Nanobody designs against a Listeria heavy metal-associated domain

The starting design is a 124-residue nanobody with no reliably predicted way of sitting on its target, a heavy metal-associated domain-containing protein from Listeria monocytogenes. Every structure and every effect on binding described here comes from computation, not experiment.

Target sequence: MAEKTVYRVDGLSCTNCAGKFEKNVKQLPGVTSATVNFGASRISVEGQTTIEELEEAGAFENLIIRDDQEND

Starting design: QVQLVESGGGLVQAGGSLRLSCAASRRSSYRYNMAWFRQAPGKEREFVAKIDWNGGTTTYGDSVKGRFTISRDNAEYLVYLQMDSLKPEDTAVYYCAASLFKNAGDSEEDYRYWGQGTQVTVSS

In silico complex, binder last:
Amino acid sequence: MAEKTVYRVDGLSCTNCAGKFEKNVKQLPGVTSATVNFGASRISVEGQTTIEELEEAGAFENLIIRDDQEND
Amino acid sequence: QVQLVESGGGLVQAGGSLRLSCAASRRSSYRYNMAWFRQAPGKEREFVAKIDWNGGTTTYGDSVKGRFTISRDNAEYLVYLQMDSLKPEDTAVYYCAASLFKNAGDSEEDYRYWGQGTQVTVSS
């Protein structure tokens, strides 16, 4: 079952950074595809992953990954 | 974050065998590409072996091919380096390393997590 999950991404400062983050997420185990929406500060991920692994993919820019449903 | 602890080092005569173990601190570590590097005194750190998380594909440095075997036990989150036909030139501190990224290769820059190392000494 291909599961698509959207996460909020804080700290994306530019499109080059977004591209590098997207590339890194595609290299995570269990991820089949990933698409960053820079304007919405979101990433859509197909496959199985965790916030901890996504934050590792974003560590180069100290990105913070959150569930899309976070308030405040 | 993953903590790695190596064990199994020691003194062995040339031609002998040792098995090194690397224990990871988290069960999710089975998702990591794992590698062994070594560093002899006065030399740069050298790639020894890698095993990927998916399918168990292995890669070896030229100096150890045919003599060393990397393997993993995902149920126990352990990685092993079986070293056979040891030579004095294999004397080094051996380090376990880990990366989540599928494209991690034979460069130390590809690996984020490192153990403290275990000494292997091969006497003539």
């Amino acid at each position: 079952m291909a599961e698509k999950t959207v996460y909020r991404v804080d700290g994306l400062s530019c499109t080059n950074c977004a591209g590098k983050f997207e590339k890194n997420v595609k290299q995570l185990p269990g991820v089949t595809s990933a698409t960053v929406n820079f304007g919405a500060s979101r990433i859509s991920v197909e496959g199985q992953t965790t916030i901890e692994e996504l934050e590792e993919a974003g560590a180069f820019e100290n990105l913070i990954i959150r569930d899309d449903q976070e308030n405040d | 974050q993953v903590q790695l602890v190596e064990s199994g080092g020691g003194l062995v005569q040339a031609g002998g065998s040792l098995r090194l173990s690397c224990a990871a601190s988290r069960r999710s570590s089975y998702r990591y590409n794992m590698a062994w590097f070594r560093q002899a005194p006065g030399k740069e750190r050298e790639f020894v072996a890698k095993i990927d998380w998916n399918g168990g594909t292995t890669t070896y440095g030229d100096s150890v091919k045919g003599r060393f075997t990397i393997s993993r036990d995902n149920a126990e989150y352990l990685v092993y380096l079986q070293m056979d036909s040891l030579k004095p030139e294999d004397t080094a501190v051996y380090y376990c390393a880990a990366s989540l990224f599928k494209n991690a290769g034979d460069s130390e820059e590809d690996y984020r997590y490192w153990g403290q190392g275990t000494q292997v000494t091969v006497s003539s």

Residues are numbered sequentially along each chain, without an antibody numbering scheme. All replacements are in the binder.

Design 1. The model says Y30S, in CDR1, leaves binding about where it was. Trading the aromatic ring for a small hydroxyl side chain yields no lasting contact with the target, and the starting design remains the best so far.

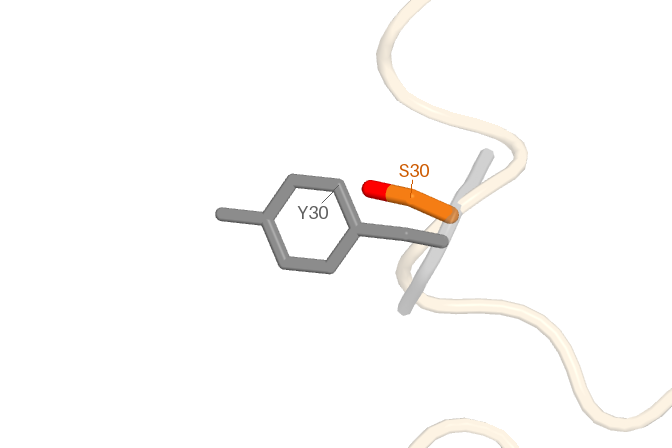
Y30S has no target residue near enough to draw; close-ups show old side chains in gray, new ones in orange and target residues in blue. Each close-up shows one of several predicted models, with close polar atoms joined by dashes; the text counts only contacts that most of the models share.

Design 2. Given F101L, K102F and R112W in CDR3, predicted binding drops. The loop loses two positive charges and becomes greasier, but the binder still finds no settled position.

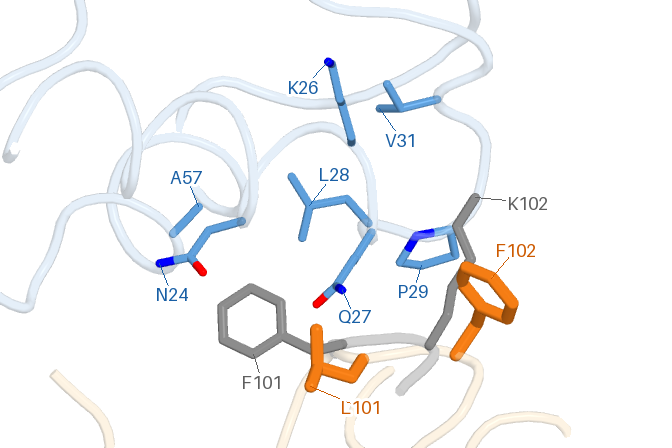
K102F and F101L are shown with target residues including N24, Q27, L28 and V31.

Design 3. With Y32V in CDR1 and L100W and N103R in CDR3, the nanobody is expected to be an inferior binder. One side chain shrinks and two grow, and without a dependable pose none can be singled out.

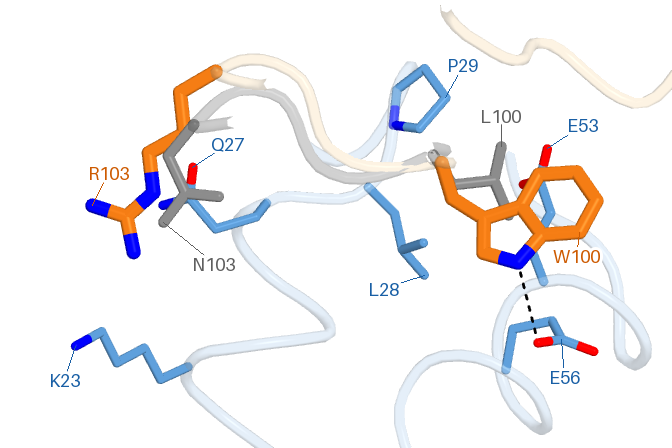
L100W and N103R are shown with target K23, Q27, L28, P29, E53 and E56.

Design 4. With L100N in place, the modelled binder underperforms the starting design. Its placement stays uncertain, but swapping leucine for a polar amide of similar size suggests that hydrophobic character matters here.

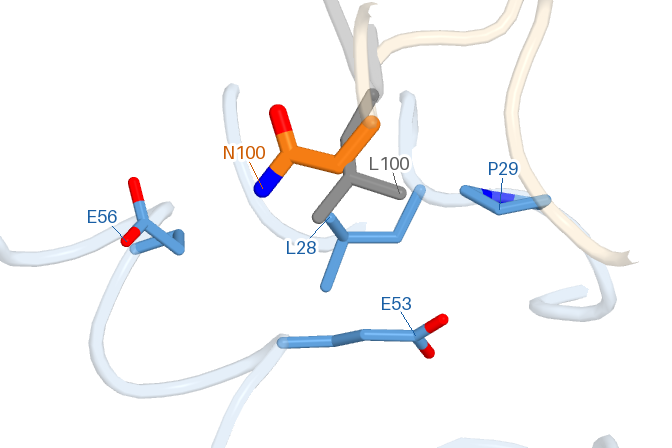
L100N is shown with target L28, P29, E53 and E56.

Design 5. The model says F101Y, K102Y and N103S weaken the interface. Three consecutive CDR3 residues now carry hydroxyls, yet no reliable arrangement emerges to show what they do.

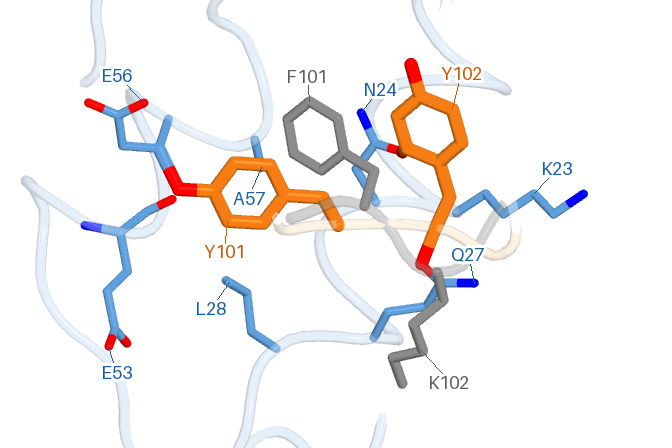
K102Y and F101Y are shown near target N24, Q27, L28 and A57, with the old binder laid onto the new pose.

Design 6. Given L100Y, R112A and Y113N in CDR3, computed binding falls. The loop gains a ring at one end and loses a charge and a ring at the other. The docking remains too uncertain to explain the loss.

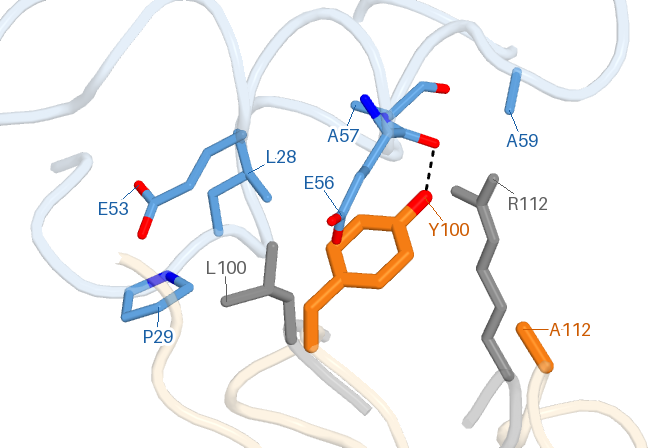
L100Y and R112A are shown with target residues including L28, E53, E56 and A59.

Design 7. With L100Q and K102D installed, the prediction is a poorer binder, still without a defined pose. A polar amide at position 100 again accompanies a loss, though the charge reversal at 102 could also be responsible.

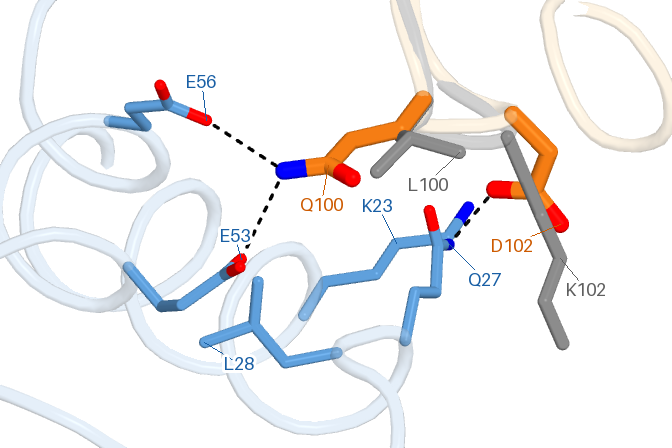
K102D and L100Q are shown near target K23, Q27, L28, E53 and E56, with the old binder laid onto the new pose.

Design 8. With R26H in CDR1 and N103L in CDR3, the binder appears in the model to trail the starting design. One loop gives up a full charge and the other an amide, but there are no trustworthy contacts to say which matters.

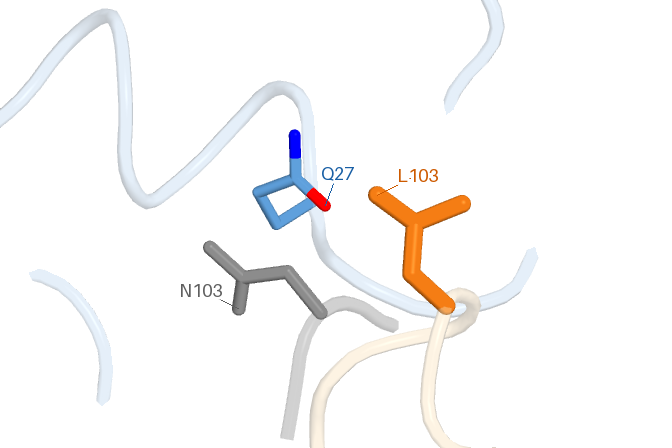
N103L is shown with target Q27.

Design 9. The model says R112D weakens the interface. No pose is established, but turning a positive side chain negative plausibly suits this acidic target poorly.

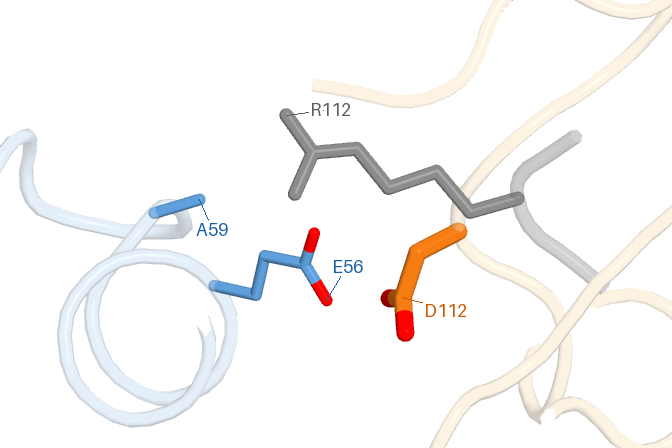
R112D is shown with target E56 and A59.

Design 10. Given L100I and Y111W in CDR3, predicted binding rises, and a definite pose appears. The binder's I100 rests against target L28, P29, E53 and E56, while W111 makes no persistent contact. Isoleucine branches nearer the backbone than leucine does, which may fit it to the hydrophobic residues and the glutamates' carbon stems. The two replacements are not tested apart, however, and the tryptophan could help shape the loop. Both carry forward in the new best design so far.

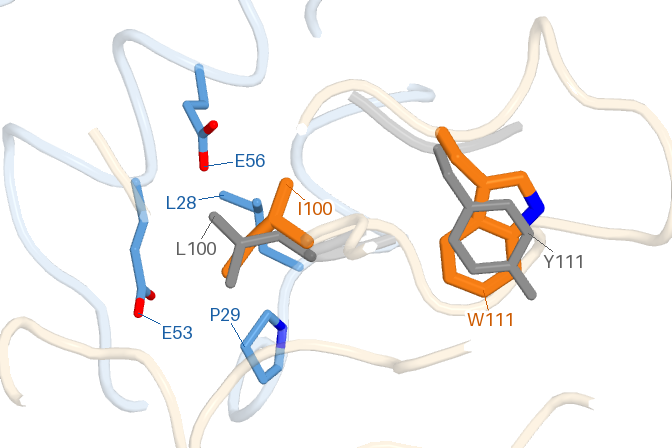
L100I and Y111W are shown with target L28, P29, E53 and E56.

Design 11. With G56R installed in CDR2, the nanobody is expected to be a superior binder, and the replacement is kept. Neither glycine nor arginine holds a contact with the target, so contacts do not explain the gain. Longer-range attraction to the acidic surface is one possibility.

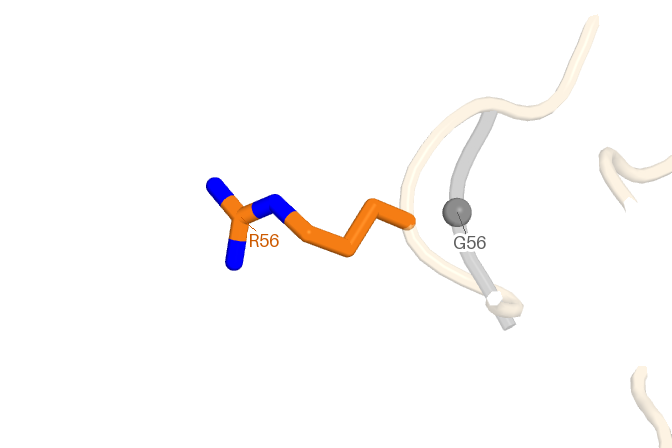
G56R is shown, with no target residue close enough to draw.

Design 12. With R31F in CDR1 and F101Y and Y113L in CDR3, the modelled binder falls far behind the best design so far. Beforehand, the binder's R31 forms a salt bridge with target E53 and hydrogen bonds to the backbone of target P29 and Q48. Its F101 lies against target N24, Q27, L28 and A57, and its Y113 hydrogen bonds to target E56. Afterwards the pose is no longer reliable. Phenylalanine and leucine cannot make those polar side-chain links, and tyrosine adds a hydroxyl at a partly hydrophobic site, so any of the three could contribute.

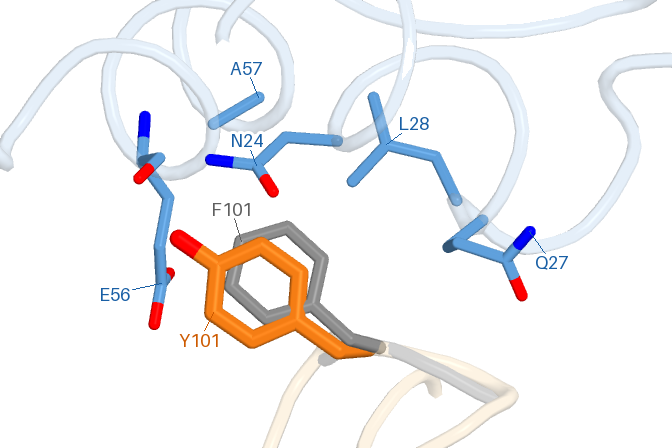
F101Y is shown with target N24, Q27, L28, E56 and A57, with the variant laid onto the earlier design's pose.

Design 13. The model says Y30S, now made on the best design so far, leaves the interface essentially intact. Neither tyrosine nor serine engages the target consistently, so the ring seems dispensable. The replacement is not carried forward.

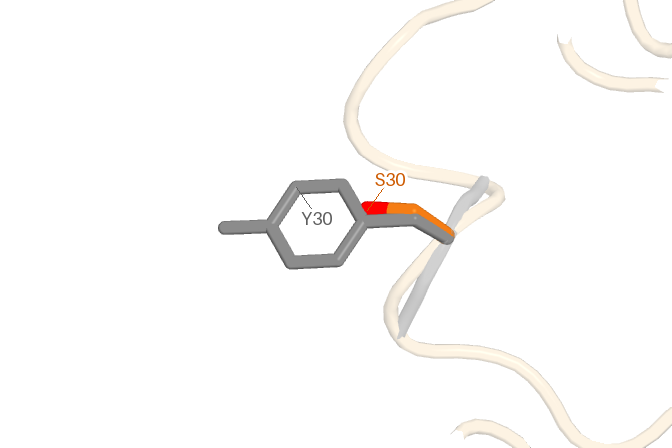
Y30S is shown, with no target residue within drawing range.

Design 14. Given I100V, F101Y and Y113D, computed binding drops sharply and the pose dissolves. Valine offers one carbon fewer to the surface around target L28 and P29. Aspartate puts a negative charge where tyrosine bonded to target E56, a likely repulsion. F101Y again appears in a losing design, but never on its own.

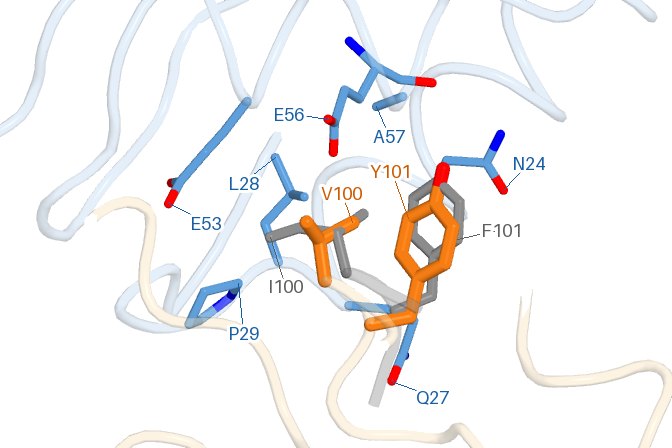
F101Y and I100V are shown with target residues including N24, Q27, L28, P29 and A57.

Design 15. With R112H installed, the prediction is a much poorer binder. The binder's R112 forms a salt bridge with target E56, whereas the histidine design has no dependable placement. Histidine is shorter and mostly uncharged, so a long, positive side chain seems important, consistent with the earlier loss from R112D.

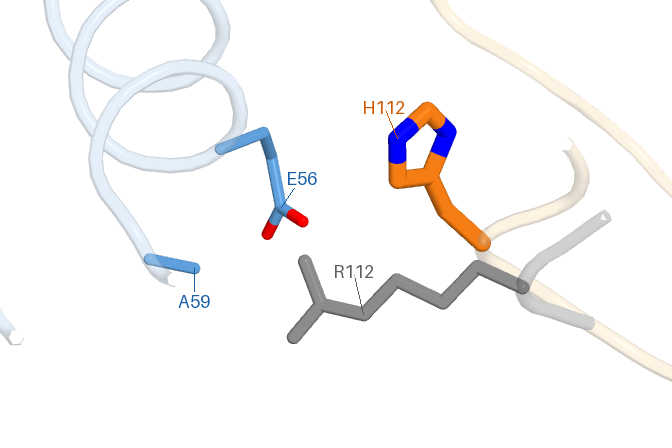
R112H is shown with target E56 and A59.

Design 16. With N103G in place, the modelled binder underperforms the best design so far. The asparagine leans against target Q27, which glycine only grazes. Lost contact surface probably accounts for this, perhaps along with a floppier CDR3.

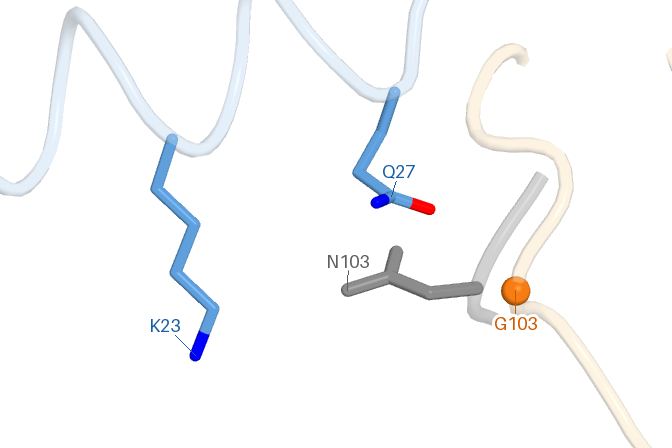
N103G is shown with target K23 and Q27.

Design 17. The model says S29K, Y30S and Y32W, all in CDR1, strengthen the interface. The binder's S30 now hydrogen bonds to target E52 and sits against E53, while K29 just brushes E52. Its W32 still contacts target E56 but gives up the tyrosine's hydrogen bond.

Elsewhere, hydrogen bonds appear from binder S28 to target E52, from the binder's R31 backbone to target E53, and from binder K102 to the backbone of target V31. The binder's I100 loses touch with target P29. Since Y30S alone is neutral twice, the gain probably needs one or both companions, perhaps to reseat CDR1 against the acidic helix. All three are kept.

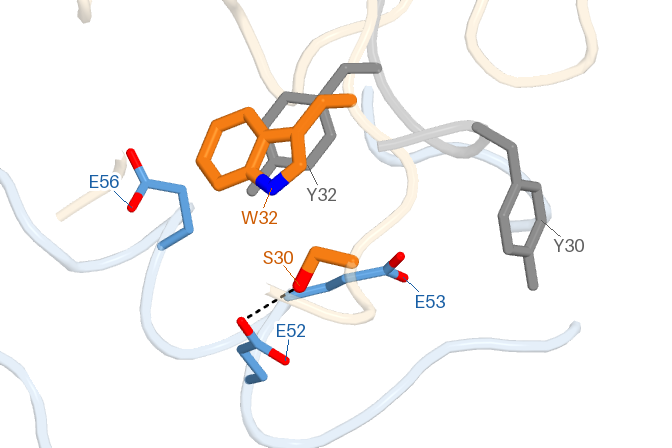
Y32W and Y30S are shown with target E52, E53 and E56.

Design 18. Given R31P, predicted binding plummets. Proline still touches target P29 but loses the arginine's salt bridge and backbone hydrogen bond with target E53, along with its bonds to the backbone of target P29 and Q48. Having neither a charge nor a backbone NH, it is poorly equipped to replace them. Binder S30 also lets go of target E52 and binder W53 of target P29, and I100's regained contact with P29 does not appear to compensate.

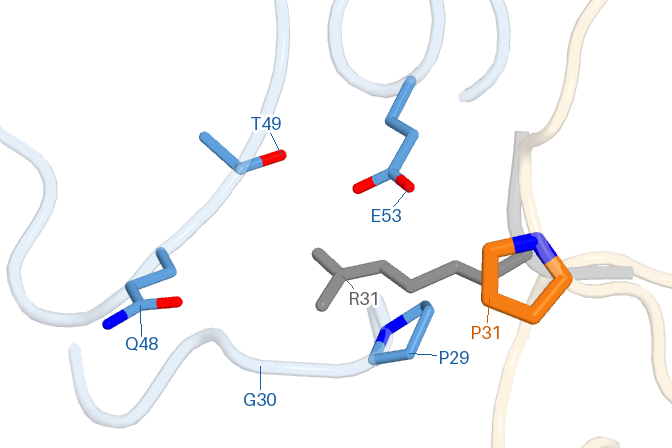
R31P is shown with target P29, G30, Q48, T49 and E53.

The best design overall is design 17, carrying S29K, Y30S, Y32W, G56R, L100I and Y111W. It has a confidently modelled interface and is predicted to bind far better than the start.

Final design: QVQLVESGGGLVQAGGSLRLSCAASRRSKSRWNMAWFRQAPGKEREFVAKIDWNGRTTTYGDSVKGRFTISRDNAEYLVYLQMDSLKPEDTAVYYCAASIFKNAGDSEEDWRYWGQGTQVTVSS

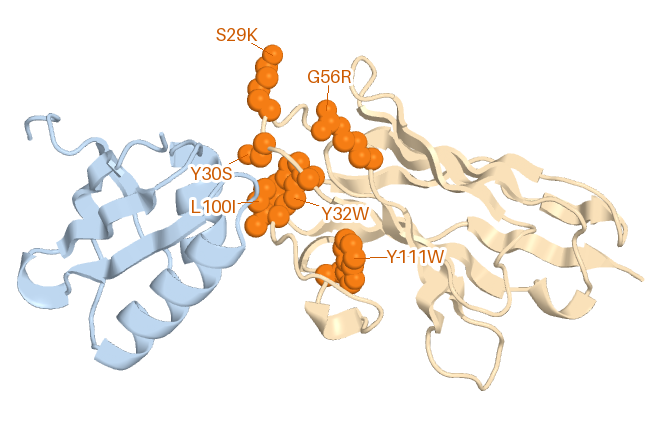
The final complex is shown with the target in pale blue, the binder in pale orange and side chains that differ from the start as orange spheres.

The predictions favor a binder that answers the target's acidic helix with positive charges and hydrogen-bond donors. Arginine at binder position 31 pairs with target E53 and reaches the backbone of P29 and Q48, while arginine at 112 pairs with target E56. These two have the clearest support, since a single replacement of either brings a large computed loss. Serines at binder positions 28 and 30 bond to target E52, and binder W32 and Y113 add aromatic contact with target E56.

Beside that helix, the models favor hydrophobic side chains: isoleucine at binder position 100 against target L28, phenylalanine at 101 among target N24, Q27, L28 and A57, and tryptophan at 53 against target P29. Binder K102 and N103 hold the edge at target Q27, with K102 also bonding to the backbone of target V31. Binder R56 and W111 are retained without an evident contact role.

The predictions argue against proline at binder position 31, histidine or aspartate at 112, asparagine at 100 and glycine at 103. Bulky rings at 100, tyrosine at 101 and removal of Y113 also look unfavorable, though each is seen only alongside other replacements.